Scientist: The target is a 4'-phosphopantetheinyl transferase domain-containing protein from Sphingomonas: MTPHWHDGPLDGLIWDGASPMIWRVDDPGRGRREPLVTRLLHHVSAATVTLARNSEGKPEVLSPNGWHISLSGRAGLCLIAAARQPVAVDRETIDDSPPLWDMMTAREAAEVRAACAPLQARQWLRRWTIKEAHAKLIGTPRRIAPEAIETRLIDPIRATAAHQGVSQCWTREQDGAIETVAFWAEAA

The starting minibinder is: MTEEEKEEVLKQYEEAKESIKEAIENGEDVNDDDIEKDVSKLAKRVVKILDMTFDEVVKDIYKQ

Computed backbone of the complex, before any changes:
Amino acid sequence: MTPHWHDGPLDGLIWDGASPMIWRVDDPGRGRREPLVTRLLHHVSAATVTLARNSEGKPEVLSPNGWHISLSGRAGLCLIAAARQPVAVDRETIDDSPPLWDMMTAREAAEVRAACAPLQARQWLRRWTIKEAHAKLIGTPRRIAPEAIETRLIDPIRATAAHQGVSQCWTREQDGAIETVAFWAEAA
Amino acid sequence: MTEEEKEEVLKQYEEAKESIKEAIENGEDVNDDDIEKDVSKLAKRVVKILDMTFDEVVKDIYKQ
């Protein structure tokens, strides 16, 4: 299942009825993103959308039933993800800071060290966004050490992550940021 | 970590505590996923400098 990336105004977005949708739009700011969720879901479903906050203080869709969402904002842009299954997104600004080696498994660290030196920071940041998206799928990101989540890079766009389940991950570099979407790889 | 990197991490630690304190005082949502992500990343760096556990660092940041 390939996520559907959509940038900017919704007018051209056509949902295929199945794929996770990832909408990139100007970030109205923390705590002010819920109306964007309503706009996206109304656009693709024509339904009246009701949102609430769950017990963790996170927005969730009460109606229409069966929608899962995830939000991430950084540097003036945000991602609004909506899917018929659990979905998570992460957006990080590219700054080429050195890898945080102790936030990776030994295998991951070895793979980053094997990359050409100018590319090590970028591969680290890509893995970081994957780890964050996966932690959000689990639902307790503050309680999961980053090195507990092992990432495996398949190609420049695709990856997997493993901890309490396996996620399929899709990454892209866009306008000075790395953006990642994750959803569970198996039905059970 | 270099001495300069340690100084920057500790500066960020103090800034994070003040930022969370201000957010709580202003009634802002401190449970946002982006905030939790930044705190976790910072906490993993702080434990390499200070004799604290990850949980102790996170709790200290949110204690305000």

All structures and binding outcomes here are computer predictions, not measurements.

How would you classify the first step, E36V with R45Q?

Colleague: Neutral for predicted affinity, so the starting design remains the current lead. On binder helix 2, Val36 still touches target Arg142 but loses glutamate's salt bridges to it and Lys58. Gln45 keeps target Leu100 and loses Met103. A new hydrogen bond from binder Asn31 to target Arg142 may compensate.

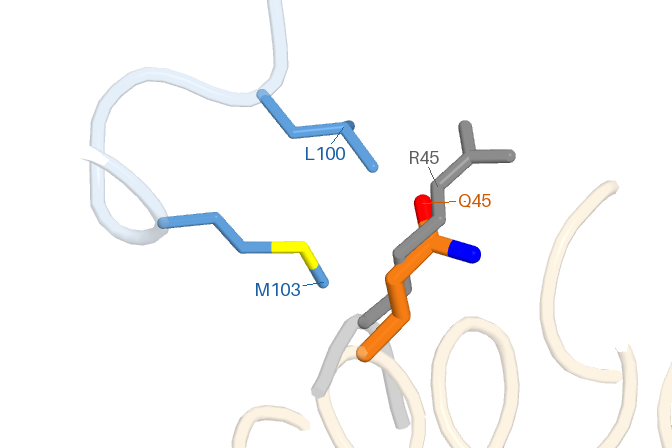
R45Q beside target Leu100 and Met103, with the old side chain gray, the new one orange and target residues blue. Only one of the repeated predictions is pictured each time, with dashes for its possible hydrogen bonds; the description keeps to bonds found in a majority of the models.

Scientist: Would you expect I24K to destabilise the complex?

Colleague: No, it is predicted to be far more stable, and this becomes the current lead. Neither side chain at this helix 1 position steadily touches the target, but the pose shifts. Binder Met1 reaches target Asp102, and binder Asn31 and Asp33 engage target Arg30, while binder Glu28 and Asp29 lose their salt bridges. The benefit seems indirect.

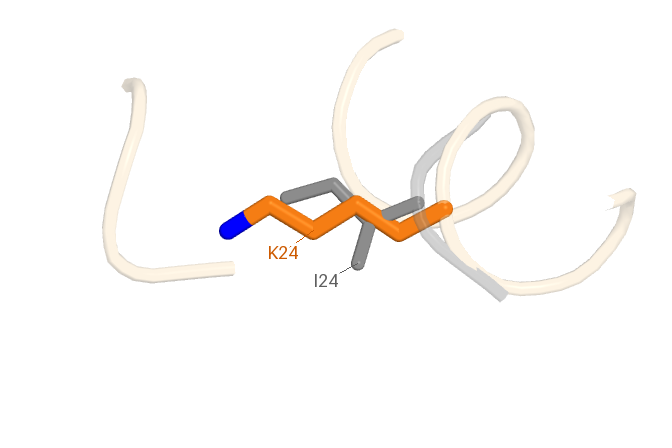
I24K, with the old binder laid onto the new pose and no target residue close enough to draw.

Scientist: Would S40N count as affinity-maturing?

Colleague: No, it sharply erodes predicted affinity. Ser40, on binder helix 2, has no steady contact, and asparagine only grazes target Arg143. The binder shifts and loses the contacts gained with I24K, which may explain the drop. Ser40 stays.

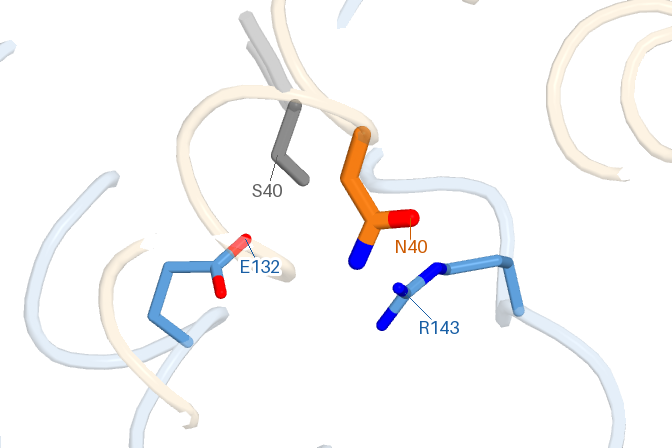
S40N near target Glu132 and Arg143.

Scientist: Is K44F enhancing, neutral or detrimental?

Colleague: Detrimental to predicted binding, so it is dropped. Lys44, on binder helix 2, forms a salt bridge with target Glu132 and rests against Pro146. Phenylalanine lies along target Arg143 through Pro146, but the bridge goes and the pose shifts, again shedding the contacts gained with I24K. Here, broader packing apparently cannot cover those losses.

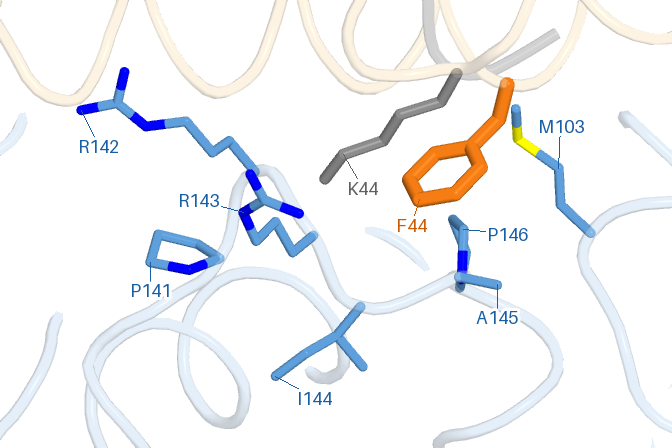
K44F beside target Met103 and the stretch from Pro141 to Pro146.

Scientist: Would N31D with D32N destabilise the complex?

Colleague: No, the model has it stabilised, and both mutations join I24K in the current lead. The binder loop's negative charge moves back one position. Asp31 forms a salt bridge with target Arg30 where asparagine made a hydrogen bond, and Asn32 makes a backbone hydrogen bond to that arginine, which Asp32 only brushed. Either mutation, or both, could be responsible.

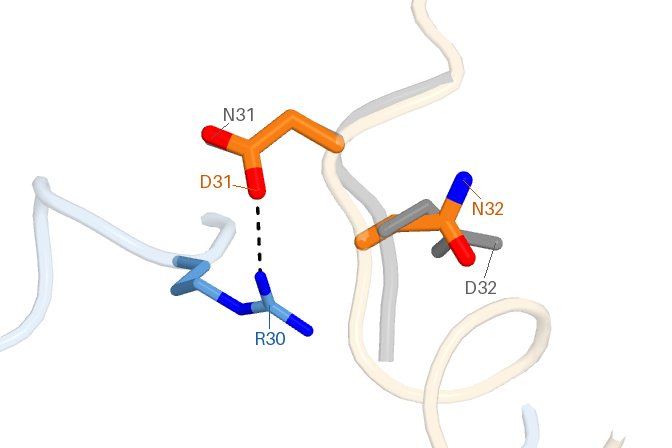
N31D and D32N beside target Arg30.

Scientist: Does V39I with K44F mature affinity?

Colleague: No, predicted affinity stays about flat, and neither is kept. Binder position 39 has no steady target contact either way. Phe44 again trades the bridge to target Glu132 for packing, now including Trp128, while binder Asp55 loses its bridge to target Arg142. Phenylalanine may be tolerated this time because of Ile39 or the altered loop.

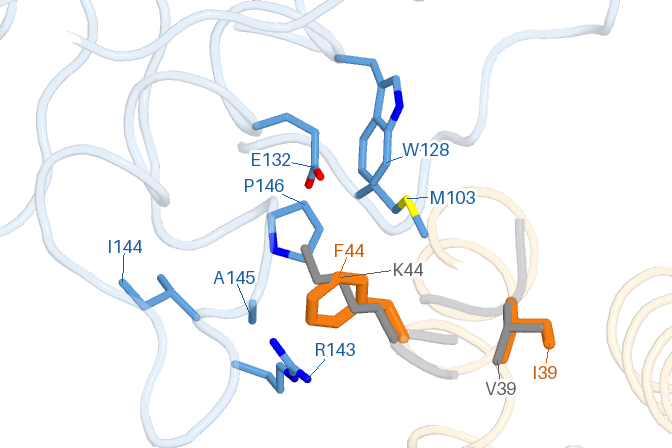
V39I and K44F, with target Trp128, Glu132 and Arg143 through Pro146.

Scientist: How would you classify E36R with K37R?

Colleague: Strongly detrimental in the prediction, so the current lead stands. On binder helix 2, Glu36 pairs with target Arg30, and arginine puts a like charge there instead. Binder Arg37 keeps lysine's bridge to target Asp90 and adds Glu92, but loses hydrogen bonds to Ser72 and the Gly73 backbone. Repulsion and a poorer fit may both contribute.

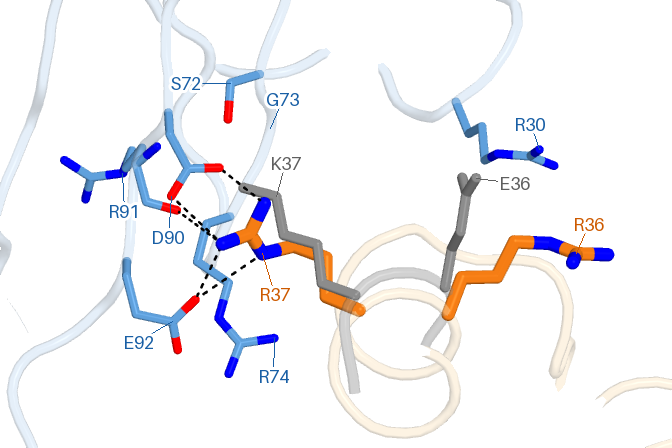
E36R and K37R among target Arg30, Ser72, Gly73, Asp90 and Glu92.

Scientist: Would you expect N32Y with K41W to destabilise the complex?

Colleague: Yes, severely, according to the model, and both are discarded. In the current lead, Asn32 bonds through its backbone to target Arg30, and Lys41 on helix 2 lies against target Leu100 and Trp128. Bulky rings might not fit, but the variant cannot be placed reliably, so its contacts offer no explanation.

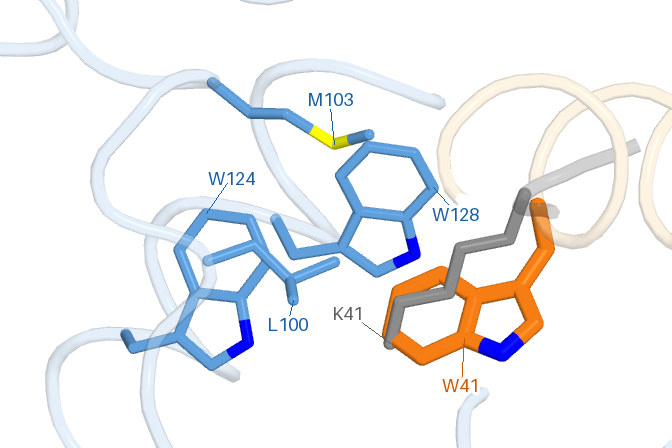
K41W with target Leu100, Met103, Trp124 and Trp128.

Scientist: Is E36D with K48Y an affinity-maturing change?

Colleague: No, computed affinity falls steeply, and neither is carried forward. Aspartate shortens the binder side chain that reaches target Arg30. Tyrosine removes the charge with which Lys48, on binder helix 2, bridges target Asp102 and Glu147. Either could matter, though the resulting pose is too uncertain to tell.

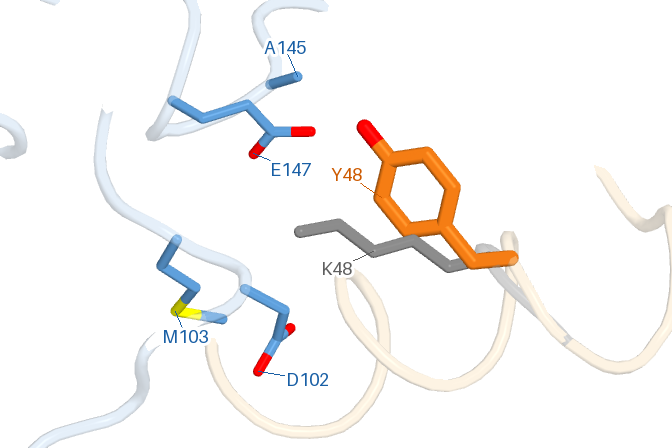
K48Y laid onto the earlier design's pose, near target Asp102, Met103, Ala145 and Glu147.

Scientist: Does E22K with D31N enhance binding, harm it or leave it alone?

Colleague: Predicted binding is about the same, so the current lead is unchanged. Position 22, on binder helix 1, makes no lasting target contact before or after. Asn31 holds target Arg30 by a hydrogen bond in place of the salt bridge. That suggests the charge at 31 is dispensable, although E22K could mask a loss.

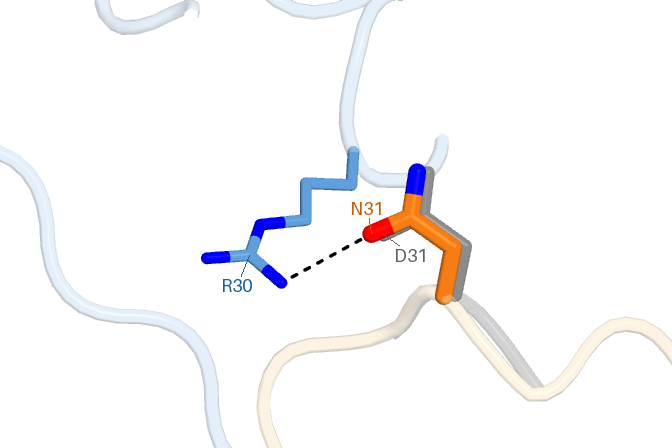
D31N beside target Arg30.

Scientist: Would D38P make the complex less stable?

Colleague: Yes, it is predicted to be much less stable, so Asp38 stays. Its salt bridge to target Arg74 disappears, and binder residues 32 to 34 lose hydrogen bonds to target Arg30, Gly73 and Arg74. Proline lacks a backbone amide hydrogen, so it may distort helix 2 as well as removing the charge.

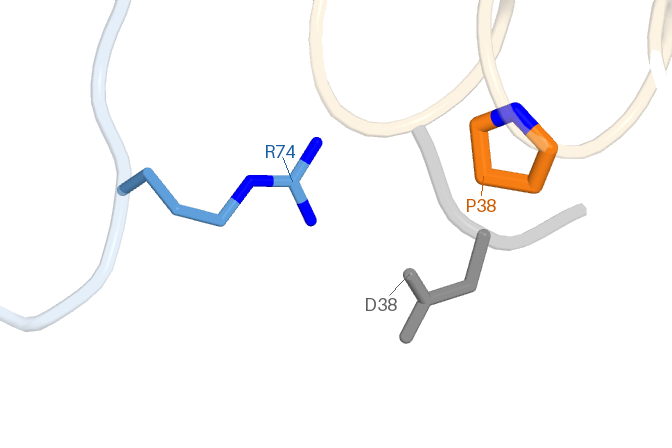
D38P beside target Arg74.

Scientist: Would D34A with D55Y mature affinity?

Colleague: No, modelled affinity erodes badly, and the pair is rejected. Binder Asp34 holds target Arg74 through a salt bridge, packing and a backbone hydrogen bond, and also bonds to the Ala75 backbone. Asp55, on binder helix 3, pairs with target Arg142. Neither replacement can form a salt bridge, a plausible cause, but no dependable pose emerges to check it.

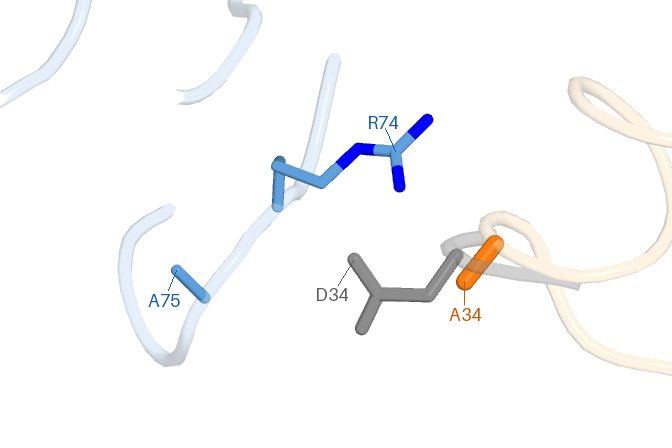
D34A with target Arg74 and Ala75.

Scientist: How would you classify S19A?

Colleague: Neutral in the model, and Ser19 stays. Neither serine nor alanine at this spot on binder helix 1 keeps contact with the target, so the hydroxyl probably contributes little.

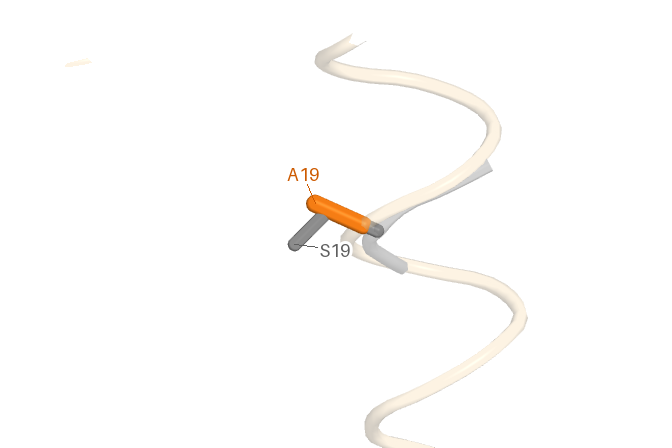
S19A, with no target residue near enough to draw.

Scientist: Do you expect M1H with D33Y to destabilise the complex?

Colleague: Yes, a large loss of stability is predicted, and neither is adopted. Binder Met1 touches target Asp102. Asp33, on binder helix 2, bridges target Arg30 and Arg33 and bonds to the Gly73 backbone, despite target Asp27 nearby. A neutral ring may suit that site poorly, but the pose is unreliable and the mutations' effects cannot be separated.

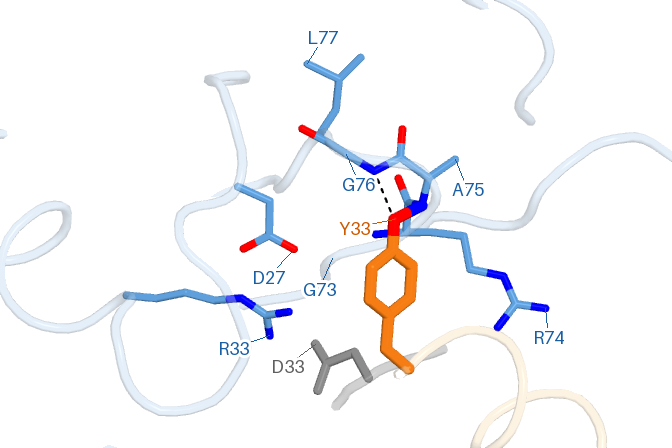
D33Y among target Asp27, Arg33 and Gly73 through Leu77.

Scientist: Would K37R with D55E be affinity-maturing?

Colleague: No, expected affinity drops sharply although both charges are preserved, so the current lead holds. Binder Arg37 gains target Glu92, Trp128 and Glu132 but loses the bond to Gly73. Binder Glu55 gives up the bridge to target Arg142 and merely skims Arg143. Binder residues 31 to 33 also lose bonds to target Arg30. Side-chain length and shape seem to matter at one or both mutated positions.

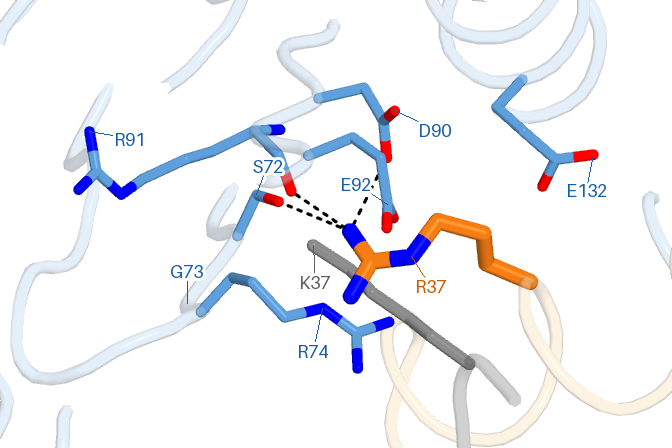
K37R among target Ser72, Gly73, Asp90, Glu92 and Glu132.

Scientist: Which design is best overall?

Colleague: The one carrying I24K, N31D and D32N, which has a confidently modelled interface and is predicted to bind far better than the start: MTEEEKEEVLKQYEEAKESIKEAKENGEDVDNDDIEKDVSKLAKRVVKILDMTFDEVVKDIYKQ

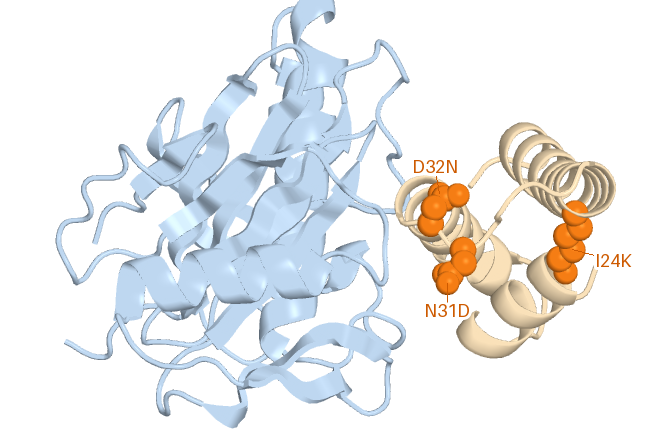
The whole final complex, with the target pale blue, the binder pale orange and side chains that differ from the start as orange spheres.

Scientist: What does this target want from a binder?

Colleague: The predictions favor acidic side chains facing its arginines: binder Asp33 and Glu36 at target Arg30, binder Asp34 and Asp38 at target Arg74, and binder Asp55 at target Arg142. The binder loop also engages Arg30, through Asn32 and either aspartate or asparagine at 31.

Along helix 2, they favor long, positive side chains that can both pair and pack. Binder Lys37 meets target Asp90, Lys44 meets Glu132, and Lys48 meets Asp102 and Glu147. Binder Lys41 and Arg45 cover the target's hydrophobic Leu100, Met103 and Trp128. Away from the interface, binder Lys24 is preferred to isoleucine.

The predictions argue against proline at 38 and asparagine at 40. With less certainty, because these mutations come in pairs, they also disfavor aromatic rings in place of most polar contacts, a positive charge facing target Arg30, and swaps that keep a charge but change its reach.